# Fitting a minibinder to an ASCH domain-containing protein

This site on an ASCH domain-containing protein from Actinomycetes poses a mixed chemical problem: nonpolar side chains lie among many arginines. A binder must cover the greasy surface while leaving those positive charges with water or polar partners.

Target sequence: MTRRYPIVRHRELWPSLPWRALRRRPPVAGADQILVYRTGRDAYTAGLSDTTLAARASAVSVVDLSRDVGLVLAWSLAARDSALDFPVRVTYRCTVVDPVAVVRARGTEAVSDTRRFLARDGRPSALDRACAPGDERDLHEALTTLVTARLARGSVPGVRVLADVEVGPADLHATEA

Starting minibinder, 63 residues: SRRRRRELFEEFKPKVKPVFQFFKRNGFSDGDAVDAIKWLWFIIFDDEDDEMLDKALEEIASE

A model of the two together, with the target as the first chain:
């Protein structure tokens, strides 16, 4: 997973050097993007290309405003009393709704960073007994409830996150992470 | 704020309880249910040592 989201690019316009600093050009916003200019210690302004803001800004971030940016997490859960596994997938759909909040918070690793997959050694052994083959609906309800509970707390400043949980029928080679 | 955090917790705990009950209905001990939920939480959200989750599960298991 190498997509940069929700901040696509960040540029310091006045690099701190002990000698003469050259002012960098602000980046250009593409389709479905907006610029967030840092104009003070905790002062940010969102906009498109604006030479007046760029002249005053110390930094500019490019924020992706695309609707429903998808991130997929997939793994498997062992079925009770079986050699079968349930394939599980969580699809996140993300939309930036407040690009200033995003930049002020300095990004949102929680939505785009899946660097920690559990090795088998960390899985609770009891979890293999959660559901028998054929109980995919009950497992789906439990996982959906858990995801909904987490997202209701609010997790990512300035980003609306929707999640969809899928649980497939138990199978011998359901999912490889 | 302390008041906002308490309001979030009071809304959060009842939403976690059905997941705990799912594991209990499937023969999990209280400890096994807590461990299962924390593992799922880690896998799904990459979130270890979540203080609000830990507190919610401790209270639910004590009921």
């Amino acid at each position: 997973m190498t997509r940069r989201y929700p901040i696509v690019r960040h540029r310091e316009l006045w690099p701190s050097l002990p000698w003469r600093a050259l002012r960098r050009r602000p980046p250009v916003a593409g389709a479905d993007q907006i610029l967030v200019y840092r104009t003070g210690r905790d002062a940010y302004t969102a906009g498109l290309s604006d030479t007046t803001l760029a002249a005053r800004a110390s930094a500019v971030s490019v924020v992706d405003l695309s609707r429903d940016v998808g991130l997929v997490l997939a793994w498997s859960l062992a079925a009770r009393d079986s050699a079968l596994d349930f394939p599980v997938r969580v699809t996140y759909r993300c939309t930036v709704v407040d690009p200033v909040a995003v930049v002020r918070a300095r990004g949102t690793e929680a939505v785009s960073d899946t660097r920690r997959f559990l090795a088998r050694d960390g899985r609770p052994s009891a979890l293999d007994r959660a559901c028998a083959p054929g109980d995919e609906r009950d497992l789906h309800e439990a996982l959906t409830t858990l995801v909904t509970a987490r997202l209701a707390r609010g997790s990512v400043p300035g980003v609306r996150v929707l999640a969809d949980v899928e649980v497939g029928p138990a199978d011998l080679h359901a999912t490889e992470a | 704020s302390r008041r906002r955090r308490r309001e979030l917790f009071e809304e959060f705990k009842p939403k976690v309880k059905p997941v705990f009950q799912f594991f209990k209905r499937n023969g999990f001990s209280d400890g096994d249910a807590v461990d299962a939920i924390k593992w799922l939480w880690f896998i799904i959200f990459d979130d270890e040592d979540d203080e609000m989750l830990d507190k919610a599960l401790e209270e639910i298991a004590s009921e």

All structures and binding outcomes here are computed, and none has been checked by experiment. Each mutant is compared with the template, the best design so far.

## F28E+L40P

Problem: What follows from glutamate in a loop and proline in helix 2?

Solution: F28E+L40P is predicted to bind far more weakly, with no reliable pose. Binder F28 had covered target A126, R129 and A130, and binder L40 had met target L77, L143 and L146. Lost packing or a proline-distorted helix could be responsible.

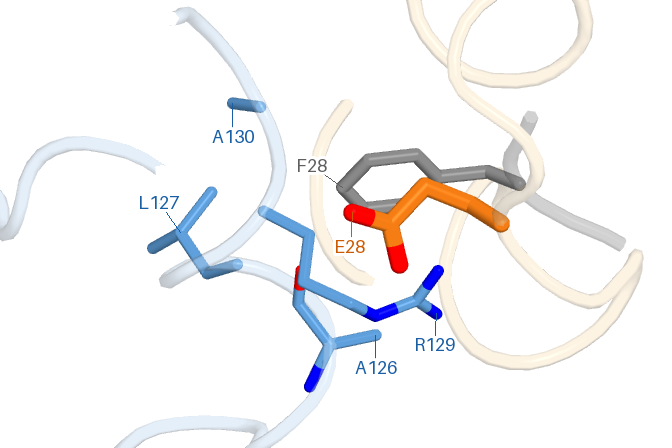
F28E overlaid on the template pose near target A126 and R129, with the old side chain gray, the new orange and target residues blue. Each close-up shows one of several predicted models, with close polar atoms joined by dashes; the text follows the consensus of the predictions, so the two can differ.

## K15R+F45I

Problem: How do two mutations fare that each stay within a chemical class?

Solution: Predicted affinity falls sharply with K15R+F45I, and placement becomes uncertain. In the template, helix 1's K15 lies against target A149 and A152, and helix 2's F45 against target V147 and R150. Branched isoleucine may be a poor substitute for a flat ring.

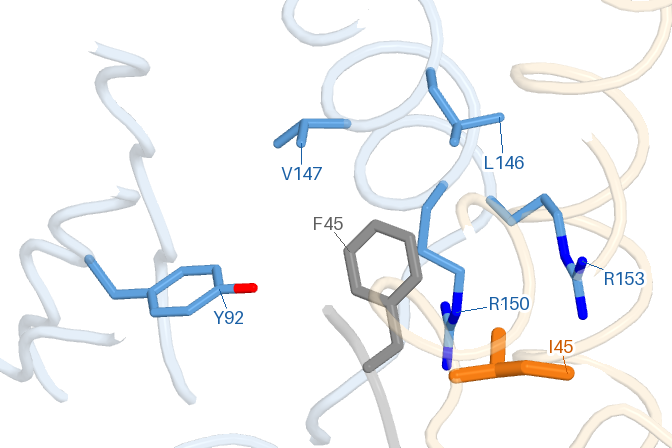
F45I overlaid on the template pose near target V147 and R150.

## F23D+F45I+D46S

Problem: What if F45I accompanies an acid added to helix 1 and another removed from a loop?

Solution: F23D+F45I+D46S comes out far behind in the prediction, without a dependable pose. Binder D46 only grazed target D113, whereas binder F23 packed against target L127, where burying aspartate would probably be costly.

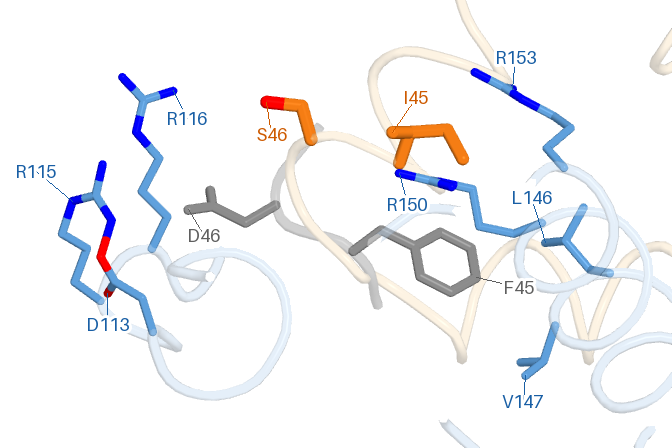
D46S+F45I overlaid on the template pose near target D113 and R150.

## L40M+I44W

Problem: How does helix 2 respond to longer nonpolar side chains?

Solution: L40M+I44W is predicted to bind much more weakly and cannot be placed reliably. Binder I44 had touched target W75, its backbone hydrogen-bonding to target Y92. Tryptophan may crowd that spot, and methionine may fit the nearby target leucines less well.

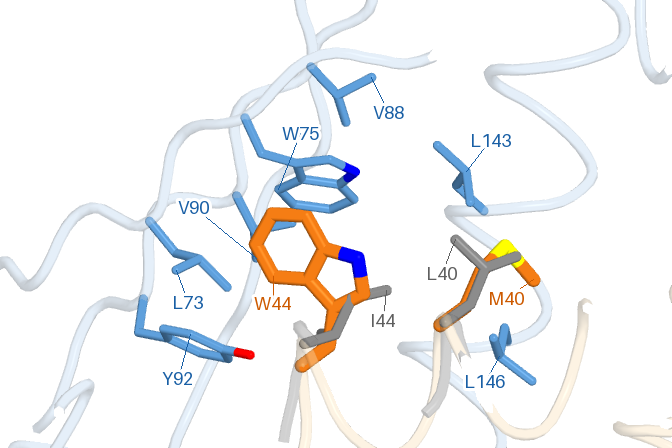
L40M+I44W overlaid on the template pose near target W75, Y92 and L143.

## V19L+D46V

Problem: What do leucine in helix 1 and valine in a loop do?

Solution: V19L+D46V lowers predicted affinity steeply, leaving no trustworthy pose. Binder V19 sat against target T145 and L146, where space may be limited. Replacing binder D46 also removes an acid near target arginines.

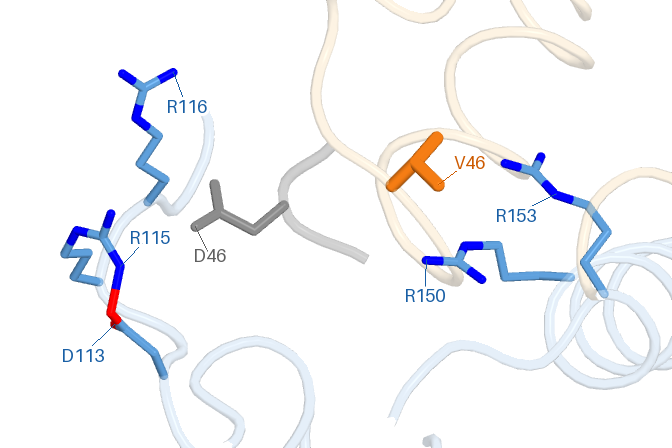
D46V overlaid on the template pose near target D113, R115 and R116.

## A36S+D47E

Problem: What comes of a hydroxyl in helix 2 and a longer loop acid?

Solution: A36S+D47E is predicted to bind more tightly and becomes the template. Binder D47 scarcely reached target R150, but glutamate, one carbon longer, forms a salt bridge with it. Binder S36, like the alanine, only brushes target P124 and L127. The new bridge plausibly outweighs the loss of some helix 2 packing and of binder D32's bridge to target R129.

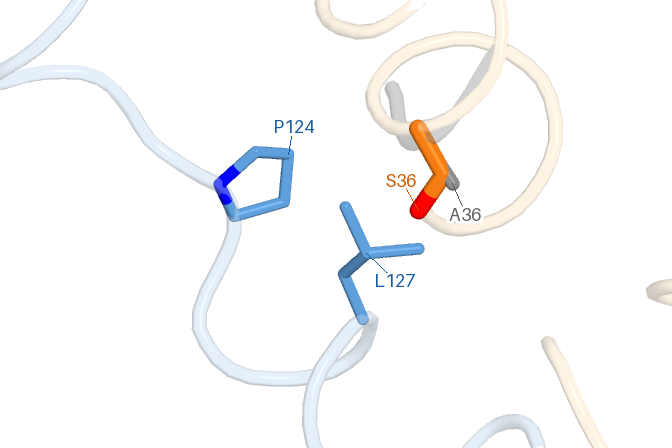
A36S beside target P124 and L127.

## P18E+F23D

Problem: How does helix 1 fare with two more acids?

Solution: Predicted affinity drops heavily for P18E+F23D, and no credible pose emerges. Binder P18 had touched target T145, and binder F23 target L127. This second loss involving F23D suggests that charge suits the leucine poorly.

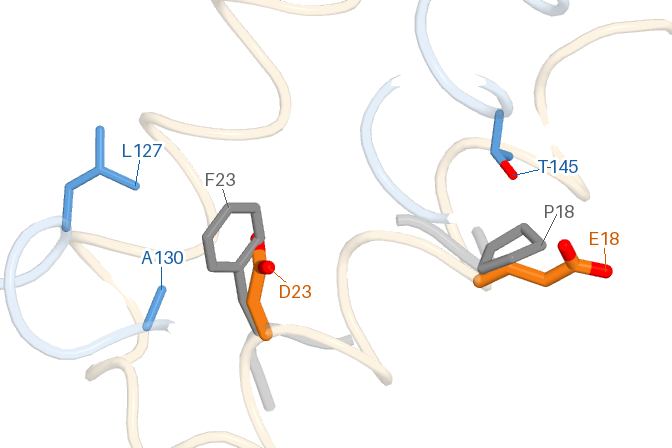
P18E+F23D overlaid on the template pose near target L127 and T145.

## F12E+I44L

Problem: What happens with an acid in helix 1 and an isomer swap in helix 2?

Solution: F12E+I44L comes out behind in the prediction. Binder position 12 trades packing on target A149 and R153 for a salt bridge to that arginine. Binder L44 keeps isoleucine's contacts and adds target L146, so the missing ring seems the likelier cost.

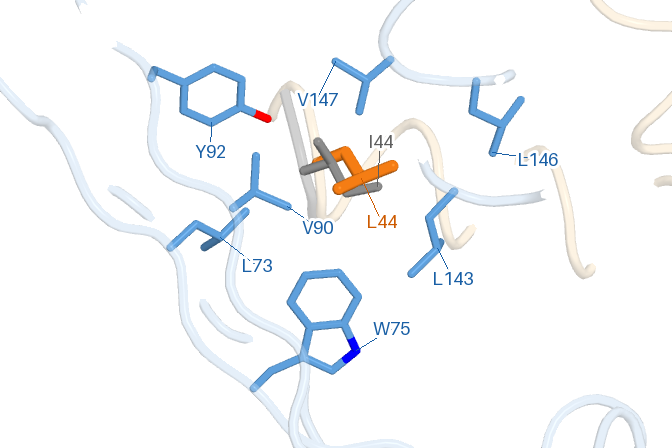
I44L among target W75, Y92, L146 and V147.

## D32E+L40Y+F42V

Problem: What does resizing three helix 2 side chains do?

Solution: D32E+L40Y+F42V is expected to bind far more weakly, and its placement is unresolved. The original residues met target A126, L143 and R120, respectively. Tyrosine may be too bulky or polar beside that leucine, though its effect is not isolated.

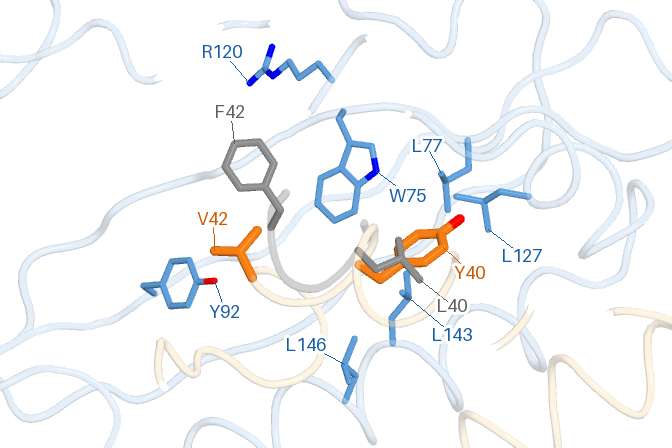
L40Y+F42V overlaid on the template pose near target R120 and L143.

## F28Y+E48Q

Problem: How do the loops take an added hydroxyl and a neutralized acid?

Solution: F28Y+E48Q trails far behind in the prediction, with no settled pose. Binder E48 had no lasting contact, while binder F28 covered target A126, L127, R129 and A130. Suspicion therefore falls on the hydroxyl, which may lack room or a partner.

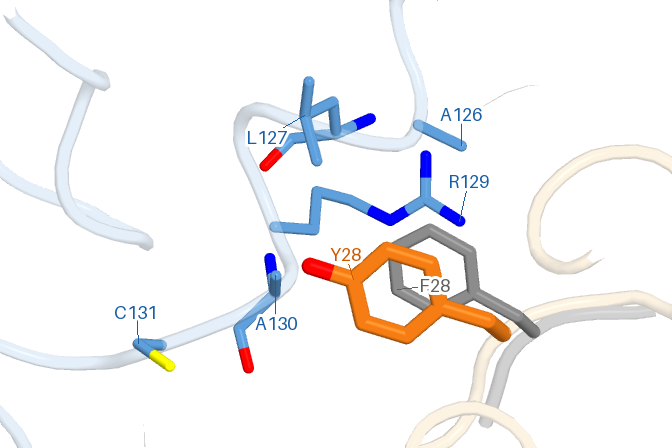
F28Y overlaid on the template pose near target A126, L127 and A130.

## F12Y+I43K

Problem: What if helix 1 gains a hydroxyl and helix 2 a positive charge?

Solution: Modelled affinity falls greatly with F12Y+I43K, and the pose is unreliable. Binder F12 had rested on target A149 and R153, and binder I43 on target W75. Lysine probably pays a penalty for burial in an already positive site.

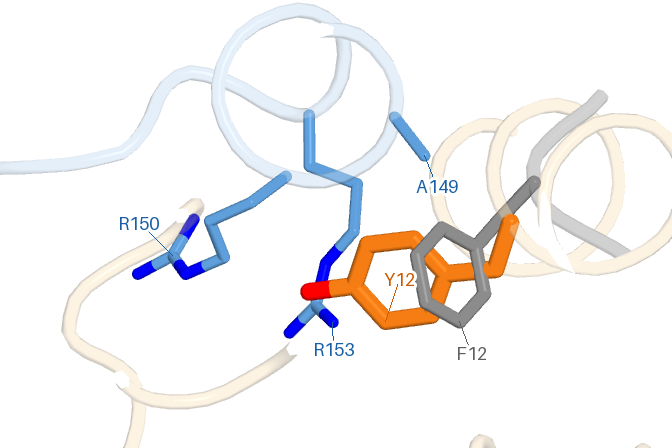
F12Y overlaid on the template pose near target A149 and R153.

## N26R+E48I

Problem: What follows from arginine in helix 1 and isoleucine in a loop?

Solution: Predicted affinity rises with N26R+E48I, which becomes the template. Binder N26 simply touched target A130. Arginine also hydrogen-bonds to that residue's backbone and forms a salt bridge with target D138. Binder I48 packs against target R115, where glutamate had no steady partner. Either mutation may contribute.

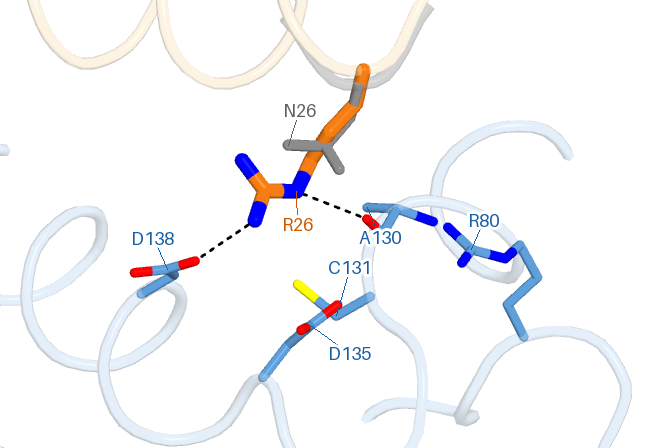
N26R beside target A130 and D138.

## L40V+E47A

Problem: How do shorter side chains in helix 2 and the following loop fare?

Solution: L40V+E47A is predicted to bind more weakly. Binder position 40 exchanges target L127 and L143 for L146, and alanine cannot keep binder E47's salt bridge to target R150. Both side chains may now lack the necessary reach.

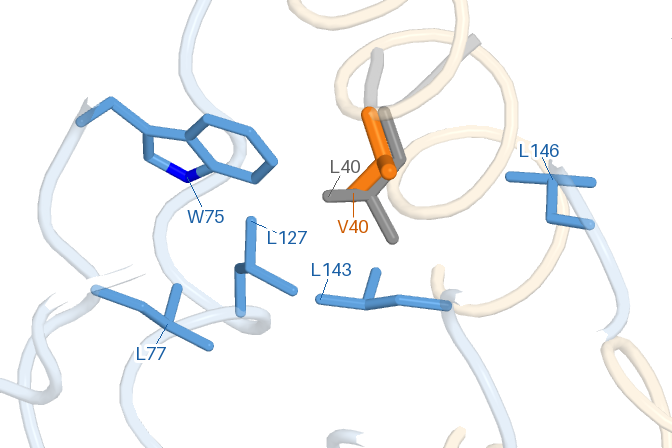
L40V among target L127, L143 and L146.

## D32L+D50S

Problem: What happens when helix 2 and a loop each give up an aspartate?

Solution: D32L+D50S comes out far behind in the prediction. Binder L32 still touches target A126, but binder S50 loses the salt bridge to target R153. Although binder E47 picks up that arginine, binder D46 loses its bridge to target R116. Poorer charge pairing is a plausible cause.

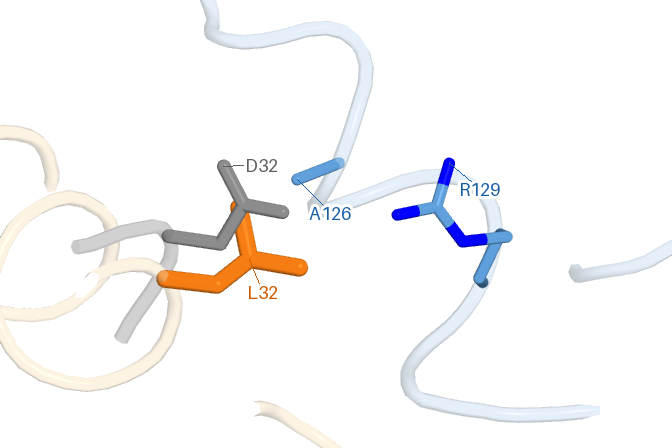
D32L beside target A126 and R129.

## R26H+F28W

Problem: What do histidine and tryptophan do around the end of helix 1?

Solution: Computed affinity falls steeply for R26H+F28W. Binder H26 replaces the salt bridge with hydrogen bonds to target D138 and R80, and binder W28 adds target R129. Elsewhere, binder R25 bridges to target D138, while binder F23 and F42 lose target L127 and R120, respectively. These mixed changes do not explain so large a drop.

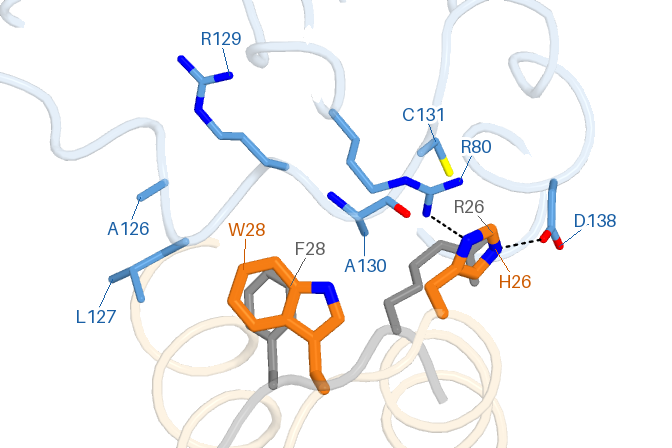
R26H+F28W near target R80, R129, A130 and D138.

## F28L+I48E

Problem: What if one loop takes leucine and the other regains glutamate?

Solution: F28L+I48E leaves predicted affinity about level, so the template stays. Binder L28 keeps target A126 and A130 but loses L127, and binder E48 lets go of target R115. Neither the ring nor the isoleucine appears essential, although binder R26's new bridge to target D135 may compensate.

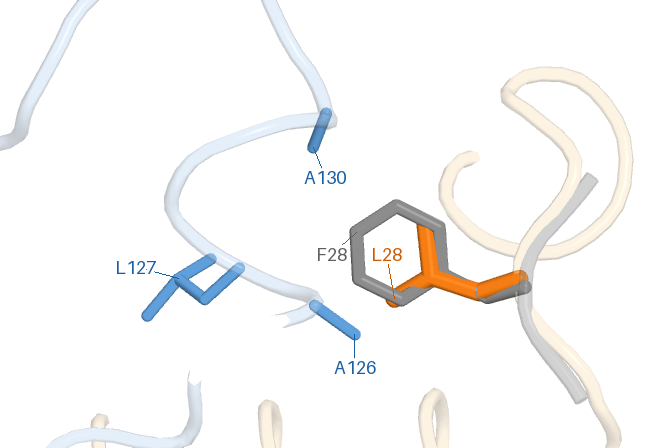
F28L beside target A126, L127 and A130.

## F23Y+I48M

Problem: How do tyrosine in helix 1 and methionine in a loop compare with the template?

Solution: F23Y+I48M is modelled to bind more weakly. Binder Y23 hydrogen-bonds to target D128 but leaves target L127, as does binder L40. Binder M48 loses the contact with target R115. The new polar bond apparently fails to repay the lost packing.

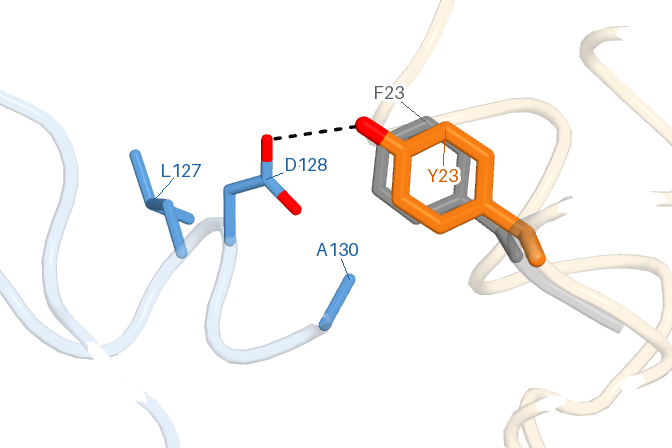
F23Y beside target L127, D128 and A130.

## F23L+I44L

Problem: What comes of placing leucine in both helix 1 and helix 2?

Solution: With F23L+I44L, predicted affinity falls sharply. Binder L23 hardly reaches target L127 and A130, which phenylalanine covered. Binder L44 retains isoleucine's contacts and adds target L146, pointing to F23L as the likelier cause.

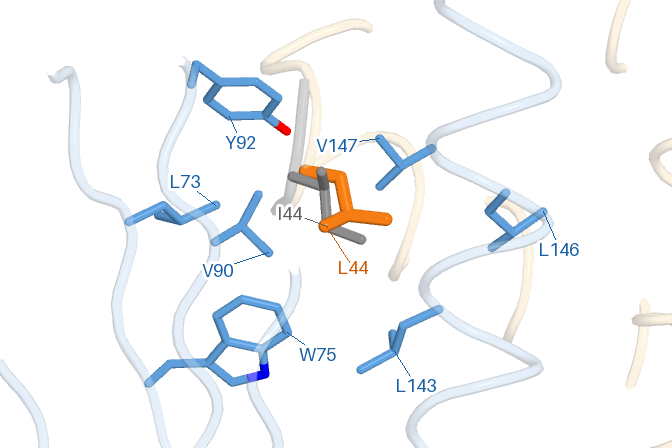
I44L among target W75, Y92, L146 and V147.

## D35A+F42L+I44L

Problem: How does helix 2 fare with an alanine and two leucines?

Solution: D35A+F42L+I44L comes out ahead in the prediction and is carried forward. Binder A35 still touches target P124, and binder L42 still meets target R116, A119 and R120. Binder L44 keeps its backbone bond to target Y92 and shifts from target W75 to L146, while binder L40 takes up that tryptophan. Better joint packing, or removing charge beside the proline, could explain the gain. I44L also occurs in two losing mutants, so it cannot be credited alone.

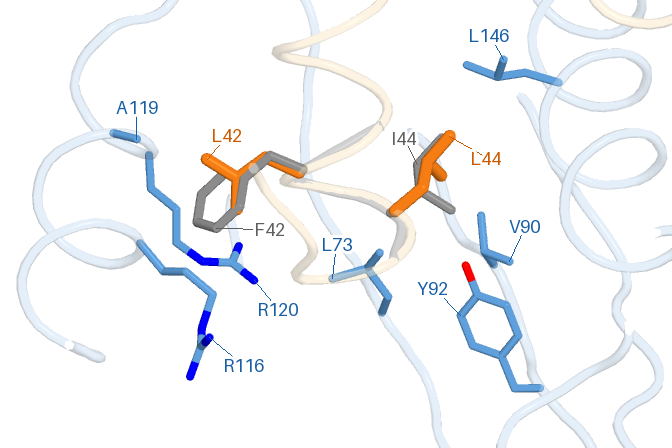
F42L+I44L near target Y92, R116, R120 and L146.

## N26R+D35A+A36S+F42L+I44L+D47E+E48I

The best design carries these seven mutations. It has a confidently modelled interface and is predicted to bind far more tightly than the start.

Final sequence: SRRRRRELFEEFKPKVKPVFQFFKRRGFSDGDAVASIKWLWLILFDEIDDEMLDKALEEIASE

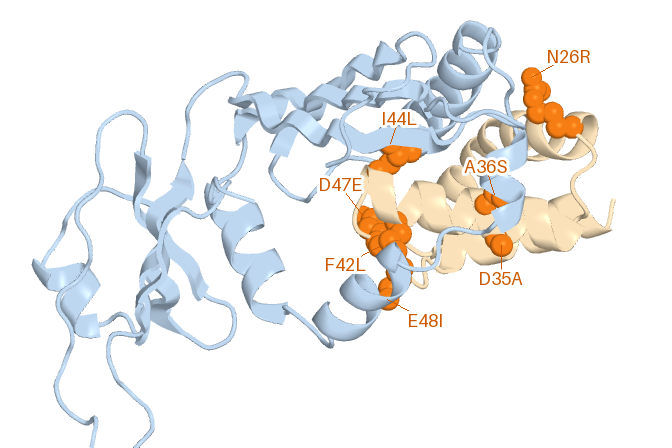
The final complex, with the target pale blue, the binder pale orange and side chains that differ from the start as orange spheres.

## What this target wants from a binder

Every mutant combines mutations, so preferences at single positions are inferences. The predictions favor a closely fitted nonpolar center: binder F12 against target A149 and R153, binder F23 against target L127, binder L40 against target L143, and binder F45 against target V147 and R150. Medium aliphatic side chains suit binder positions 42 to 44, and binder position 28 accepts phenylalanine or apparently leucine. Binder F22, W39 and W41 also pack into the interface but are untested.

Around that center, the predictions favor charges that reach a partner. Binder R26 pairs with target D138, while the binder's acidic loop sets D46 against target R116 and R120, E47 against target R150, D49 against target R115 and D50 against target R153.

They disfavor mutants that strip the acids from binder positions 46, 47 or 50, put charges or hydroxyls on the central packing residues, shrink binder F23 or L40, or place larger rings at binder positions 28, 40 or 44.